The starting design is a 117-residue nanobody modelled against a bacterial response regulatory domain-containing protein, with its three CDRs and part of its framework lying on a largely helical surface.

Target sequence: MNNLKETTVKNILIIEDNENMLRMMSDLLGRAGYSILTATDGVQGLKKFKTHTPDLVITDIIMPDKEGLEVIMELNKQQPRPKVIAVSGGGILEPQTYLSLAKKLGADNTLAKPFRPAELLSLVKQLLA

Starting binder sequence: DVQLVESGGGVVQPGGSLRLSCVASGYTGIPLLAGWYRQAPGKEREKVAHITEDGITNYADSAKGRFTISRDESKNTVYLQMNSLRPEDTAAYYCRAIYLALQEAYWGQGTLVTVSS

Here is the predicted structure of the unmutated complex.
């Protein structure tokens, strides 16, 4: 009997308004074997979600025009529902308050900035296993 | 149909005080998060103050010590008490609320605050 595990490439959408951070996360996860989609704001991110239906969405929860909390609420309504990692962006408010709200609104995990690349990769592997 | 209506804006001299009110209609639940944002001419909208369902408050550095956010659940109203106002506080002030049960966020129409001599 063949015990080889069937493997499909998982698709990840990254929503981040800081281009350097977006590139860093995209390069990290791309090198790990994931298929990466990127968006620089929540409106663009939701449009790409509807077209590509990624398995995981990583979204900054603090963005100028469309906050990540709104993105999380919209993703939580989707069928199929993607896995969601909420990332604390820079801001004037305590990250832990927003990360707690993201969890209540449906995020599967949260990650505070600054984070080590290995922390992000570990969470992604855990959610997509 | 949830609507948020702000009031209490106006023209005030530096050092003065204003109290903004945000009345919610169409739903009586306590918001998971409610808050005040402001947008000065030519600038991006910024967070001023937030209050969680559990009553935890957070303030922007520019507001801390001068502004107080509070809630009156019986009136379905969120307040922003603004003291020691400065010309740089001049902005349109917006109320925002997120309701967990509705999975929706709402914005008010805004109220203008002008601080000038």
């Amino acid at each position: 009997m063949n015990n080889l595990k069937e493997t499909t490439v998982k698709n990840i959408l990254i929503i981040e308004d800081n281009e350097n951070m977006l590139r860093m996360m995209s390069d990290l996860l791309g090198r790990a074997g994931y298929s990466i989609l990127t968006a620089t704001d929540g409106v663009q991110g939701l449009k790409k979600f509807k077209t590509h239906t990624p398995d995981l969405v990583i979204t900054d929860i603090i963005m100028p025009d469309k906050e990540g909390l709104e993105v999380i609420m919209e993703l939580n309504k989707q069928q199929p529902r993607p896995k969601v990692i909420a990332v604390s962006g820079g801001g004037i408010l305590e990250p832990q308050t927003y990360l707690s709200l993201a969890k209540k609104l449906g995020a599967d995990n949260t990650l505070a900035k600054p984070f080590r690349p290995a922390e992000l990769l570990s969470l992604v592997k855990q959610l997509l296993a | 149909d949830v609507q948020l209506v702000e009031s209490g804006g106006g023209v005030v001299q530096p050092g003065g005080s204003l109290r903004l009110s945000c009345v919610a209609s169409g739903y009586t639940g306590i918001p998971l998060l409610a808050g005040w944002y402001r947008q000065a001419p030519g600038k991006e909208r910024e967070k001023v103050a937030h209050i969680t369902e559990d009553g935890i408050t957070n303030y922007a550095d520019s507001a801390k010590g001068r502004f107080t956010i509070s809630r009156d659940e019986s009136k379905n109203t969120v307040y922003l008490q603004m003291n020691s106002l400065r010309p740089e506080d001049t902005a349109a002030y917006y109320c925002r609320a997120i309701y967990l049960a509705l999975q929706e966020a709402y914005w008010g129409q805004g109220t203008l605050v002008t601080v000038s001599s």

Numbering is sequential along each chain, not by antibody convention. Binder L32, L33, I98 and L100 cover a patch formed by target M73, L101, K104 and L105, while binder H50 rests on target Y98. Binder R96 and E104 form salt bridges with target E70 and K77, respectively. All structures and binding effects described here, however plausible, are computed rather than measured.

Round 1 introduces L32→I + T52→D + Q103→L into the binder. L32 lies against target L101 and L105, T52 grazes target T97, and Q103 hydrogen-bonds to target N76 and K77. The substitutions are predicted to reduce affinity. No reliable pose emerges, so the loss of glutamine's polar side chain is only one possible cause.

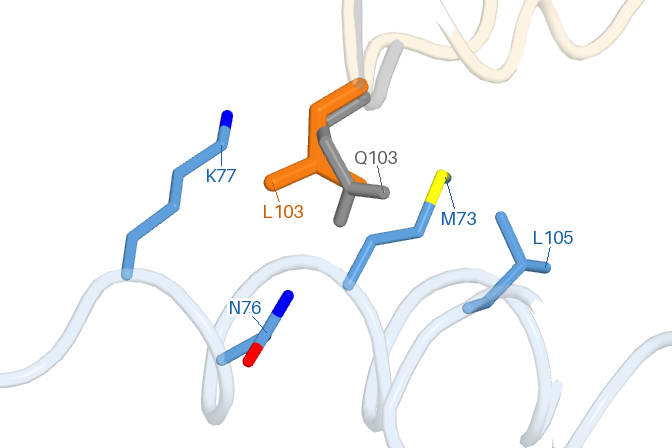
Q103→L, with the old side chain gray, the new one orange, and target M73, N76, K77 and L105 blue. Throughout, dashed lines are the polar contacts of just the one model drawn; the discussion ignores those that don't recur across predictions.

Round 2 tries Y59→P + L100→E + A105→S. L100 covers target K104 and L105, while Y59 and A105 brush target I92 and M73, respectively. Modelled engagement persists essentially unchanged. E100 keeps only target K104, but binder Q103 now reaches target L105, perhaps compensating.

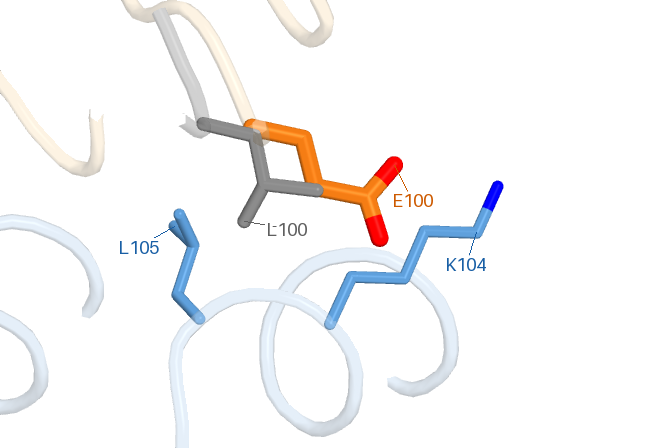
L100→E beside target K104 and L105.

Round 3 makes L32→V + I98→D, replacing residues that together cover target M73, L101 and L105. The binder is expected to show a large loss in affinity relative to the parent. It cannot be placed with confidence; a carboxylate would plausibly be costly to bury in this nonpolar patch.

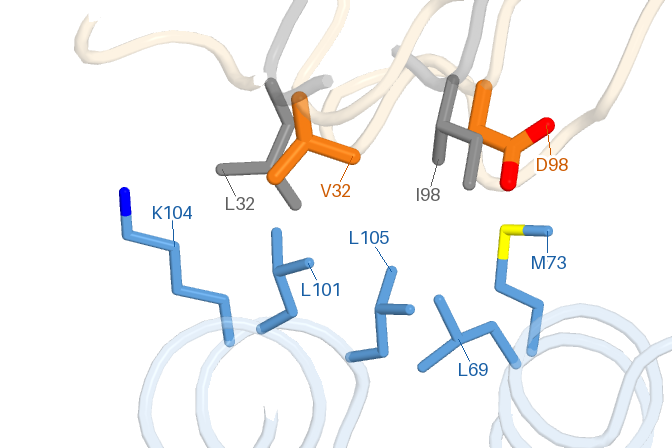
L32→V + I98→D with target L69, M73, L101, K104 and L105.

Round 4 tests L33→V + H50→Y + N58→H, where the old residues contact target L101, Y98 and L93, respectively. With these applied, predicted binding is about maintained. V33 and Y50 keep their partners, although position 50 loses its hydrogen bond and H58 disengages. The conserved packing may be sufficient.

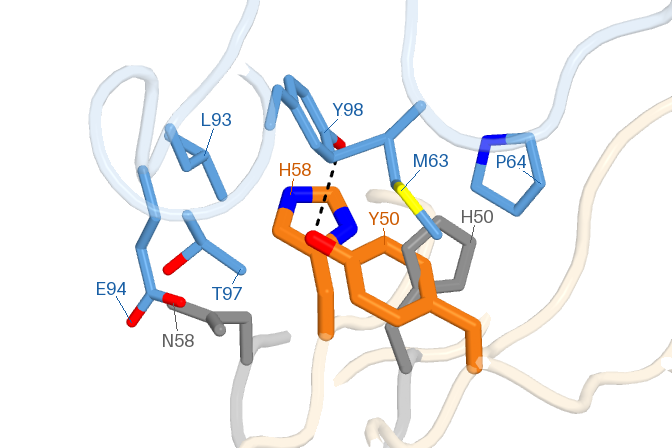
H50→Y + N58→H near target L93, E94, T97 and Y98.

Round 5 combines L33→G + Y59→L + L100→H. The two leucines cover target L101, K104 and L105, and Y59 skims target I92. Incorporating the mutations is predicted to reduce affinity sharply. No dependable pose results, but glycine may both remove packing and loosen CDR1.

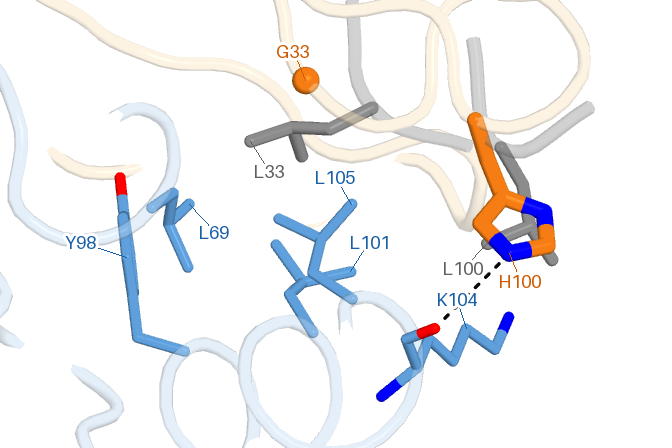
L33→G + L100→H with target Y98, L101, K104 and L105.

Round 6 applies I30→D + D54→S to positions lacking stable target contacts. The substitutions are roughly neutral for computed affinity. Neither new residue engages. The pose shifts, and gains such as a hydrogen bond from binder H50 to target E67 may offset contacts lost at target L93 and N76.

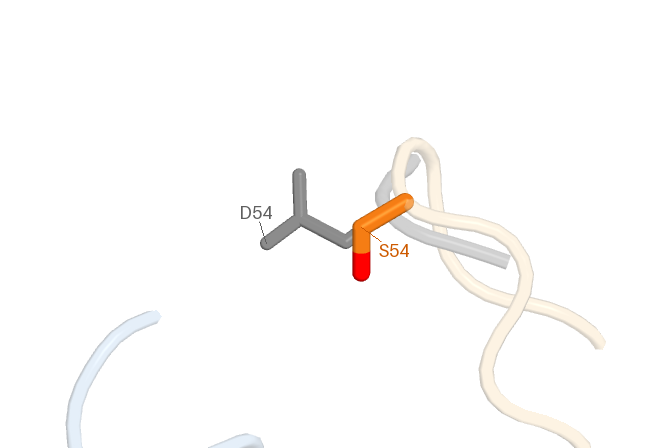
D54→S, with the old binder laid onto the new pose and no target residue close enough to draw.

Round 7 examines T52→S + N58→Y + A105→P. N58 rests on target L93, while T52 and A105 lightly touch target T97 and M73. Predicted engagement wanes. Y58 spans target I92 and L93, and P105 meets target E70 and M73, but S52 disengages and binder Q103 loses its backbone hydrogen bond to target K77. Proline may distort CDR3.

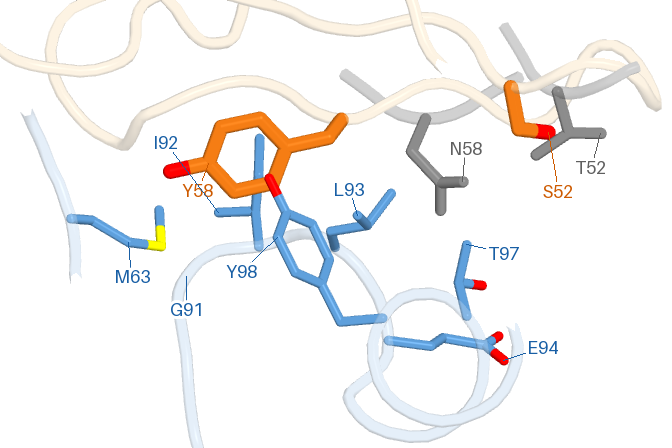
T52→S + N58→Y near target I92, L93, T97 and Y98.

Round 8 introduces L33→P + I98→T. L33 sits on target L101, and I98 on target M73 and L105. The binder is expected to lose much of the parent's affinity. The pose is uncertain; proline could strain the backbone, and threonine offers less nonpolar surface than isoleucine.

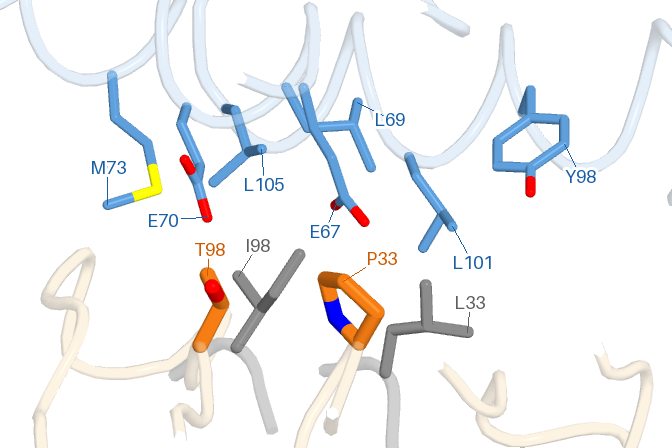
L33→P + I98→T with target M73, Y98, L101 and L105.

Round 9 tries L32→N + L100→A, replacing leucines that together cover target L101, K104 and L105. With this pair applied, predicted binding is enhanced, and the variant becomes the parent. N32 retains target L101, whereas A100 only skims the patch. The binder repositions, bringing its L33 and H50 to target E67 and its T52 onto target T97. Reduced bulk may permit this fit, though neither mutation is tested alone.

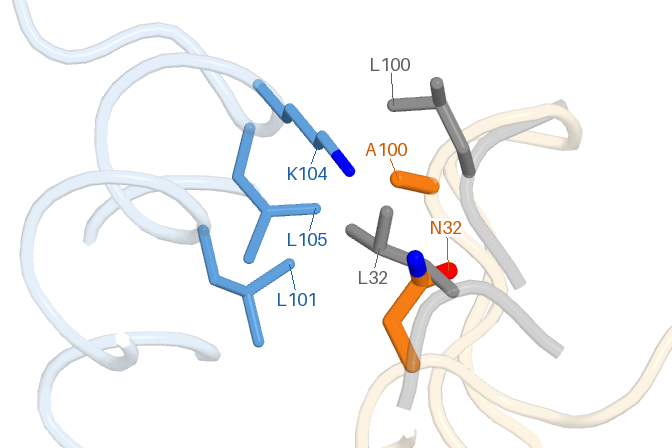
L32→N + L100→A beside target L101, K104 and L105.

Round 10 makes H50→R + Q103→M + E104→D. H50 hydrogen-bonds to target E67 and Y98, Q103 to target N76, K77 and K104, and E104 pairs with target K77. Incorporating these is predicted to cut affinity greatly. R50 pairs with target E67 while binder K47 loses that partner, M103 lies on target M73 and L105, and the shorter D104 scarcely reaches target K77. The new contacts probably cannot replace the broken polar network.

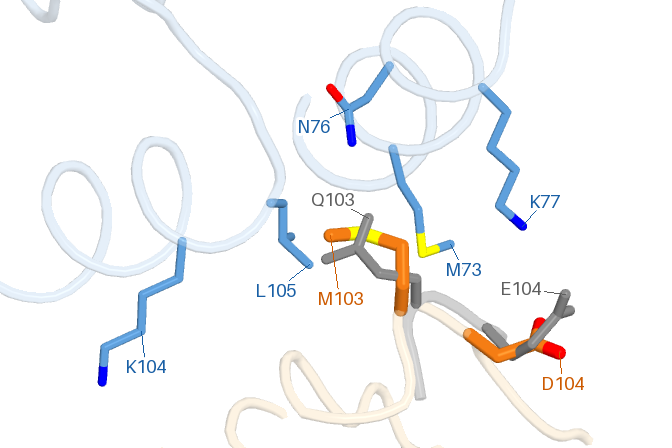
Q103→M + E104→D with target M73, N76, K77 and L105.

Round 11 tests D54→E + N58→G + A100→L. D54 rests on target T97, N58 grazes target I62, I92 and Y98, and A100 skims target L101, K104 and L105. The substitutions strongly reduce modelled affinity. E54 forms a salt bridge with target K104, L100 covers target K104 and L105, and G58 disengages. The pose shifts, separating binder N32 from target L101 and breaking binder K47's bridge to target E67, possibly through renewed bulk at position 100.

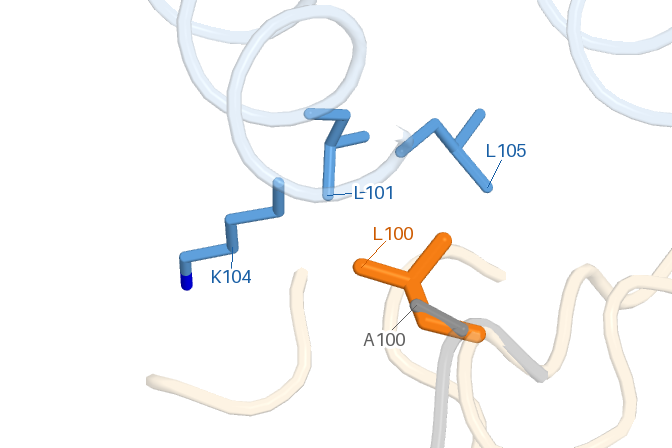
A100→L beside target L101, K104 and L105.

Round 12 combines E53→D + N58→G. E53 forms a salt bridge with target K104, and N58 brushes target I62, I92 and Y98. Computed engagement weakens markedly. D53 hardly reaches the lysine, G58 has no stable partner, and the contacts around target E67 rearrange. Aspartate is probably too short to sustain the bridge.

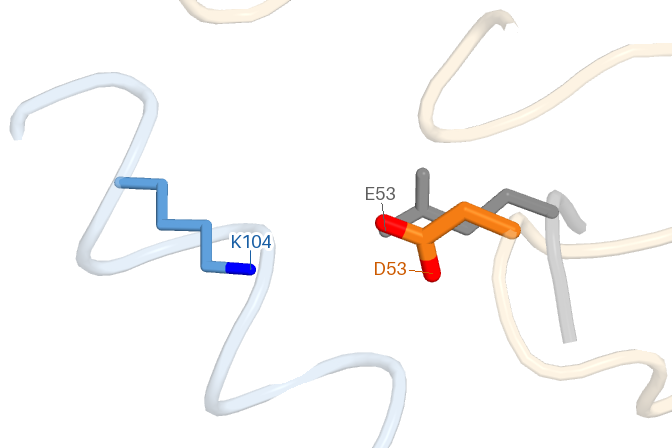
E53→D beside target K104.

Round 13 applies I30→S + N32→L + I98→L. I30 has no stable partner, N32 meets target L101, and I98 lies against target E70 and L105. The binder is expected to fall far below the parent in affinity. S30 stays free and L32 spans target L101, K104 and L105, but L98 packs only against target M73. Shape may matter at position 98 as well as hydrophobicity.

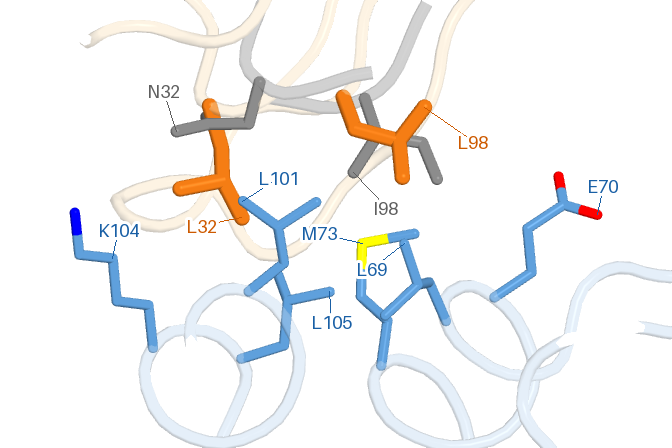
N32→L + I98→L with target E70, M73, L101, K104 and L105.

Round 14 examines D54→E + A100→D. D54 contacts target T97, and A100 grazes target L101, K104 and L105. With both applied, predicted binding is much reduced. E54 keeps target T97 and D100 meets target K104, which loses its bridge to binder E53. The added acid may compete for that lysine or sit poorly beside the target's leucines.

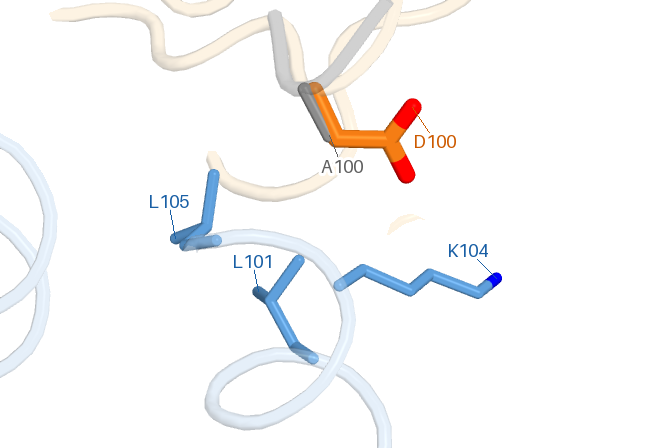
A100→D beside target L101, K104 and L105.

Round 15 introduces N58→V + Q103→V. N58 lightly touches target I62, I92 and Y98, while Q103 hydrogen-bonds to target N76, K77 and K104. Incorporating the valines is predicted to lower affinity steeply. V58 only brushes target Y98 and V103 loses stable contact, suggesting that glutamine's reach and polarity help anchor CDR3.

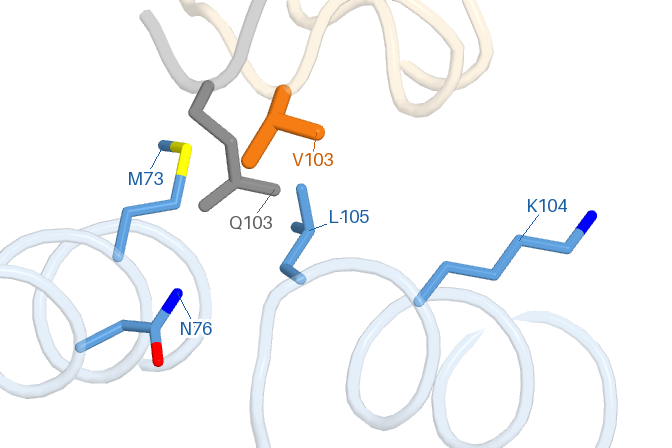
Q103→V with target M73, N76, K104 and L105.

Round 16 tries N32→F + I56→L + I98→V. N32 contacts target L101, I56 lies along target E94, T97 and Y98, and I98 meets target E70 and L105. The substitutions greatly reduce computed affinity. With no trustworthy pose, contacts cannot explain this, although phenylalanine may crowd the patch while valine underfills it.

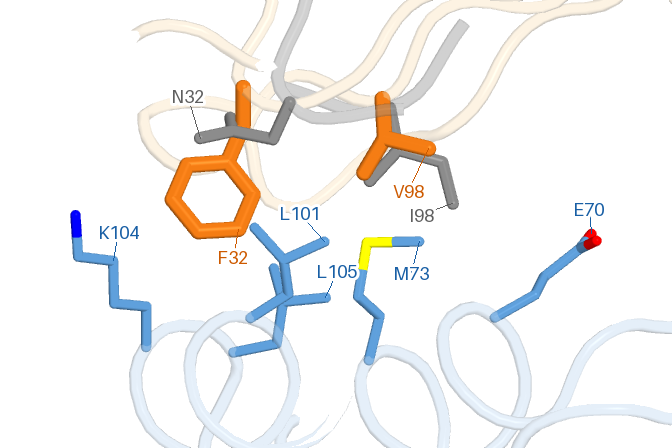
N32→F + I98→V with target E70, M73, L101, K104 and L105.

Round 17 makes N32→L + D54→E + N58→G. N32 rests on target L101, D54 on target T97, and N58 grazes target I62, I92 and Y98. Predicted engagement intensifies, and the variant becomes the parent. L32 covers target L101, K104 and L105, E54 pairs with target K104, and G58 skims target I92 and L93. In the shifted pose, binder H50 trades its hydrogen bonds for packing against those two loop residues. Each mutation also appears in an earlier, much weaker prediction, so the benefit seems to depend on the combination.

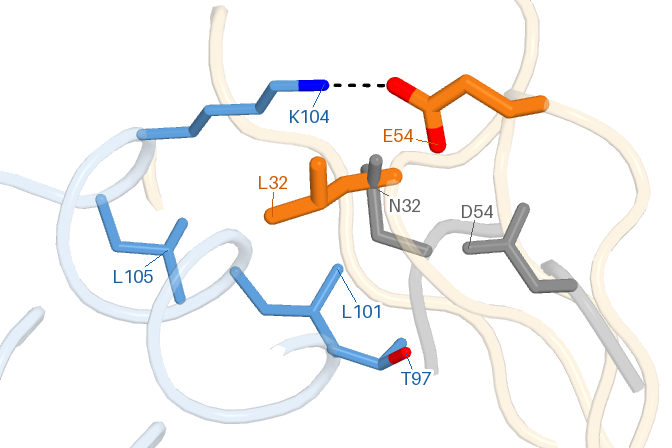
N32→L + D54→E with target T97, L101, K104 and L105.

The best design comes from round 17 and carries D54→E + N58→G + L100→A relative to the start, position 32 having returned to leucine. It is predicted to bind far better than the starting design, with moderate confidence in the modelled interface.

Final binder sequence: DVQLVESGGGVVQPGGSLRLSCVASGYTGIPLLAGWYRQAPGKEREKVAHITEEGITGYADSAKGRFTISRDESKNTVYLQMNSLRPEDTAAYYCRAIYAALQEAYWGQGTLVTVSS

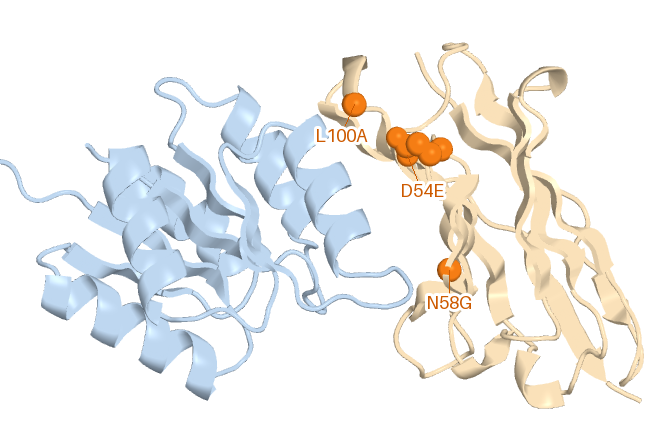
The final complex, with the target pale blue, the binder pale orange, and side chains differing from the start as orange spheres.

The predictions favor aliphatic side chains at binder positions 32, 33 and 98, covering target L69, M73, L101 and L105. Leucine serves at the first two, though asparagine at 32 and valine at 33 are accommodated in some combinations. Isoleucine is preferred at 98: every replacement, always made alongside other mutations, accompanies a large predicted loss. Small residues at 58 and 100 suit the final arrangement, but context matters, since with E54 and G58 present, L32 with A100 fares far better than N32 with L100.

Around this core, the models favor binder H50 against target I92 and L93, binder K47 and R96 opposite target E67 and E70, and long acidic side chains at binder 54 and 104 reaching target K104 and K77. Binder Q103 adds hydrogen bonds to target N76 and K77. The predictions argue against nonpolar replacements at binder position 103, glycine or proline at 33, and shortening a glutamate that reaches a target lysine.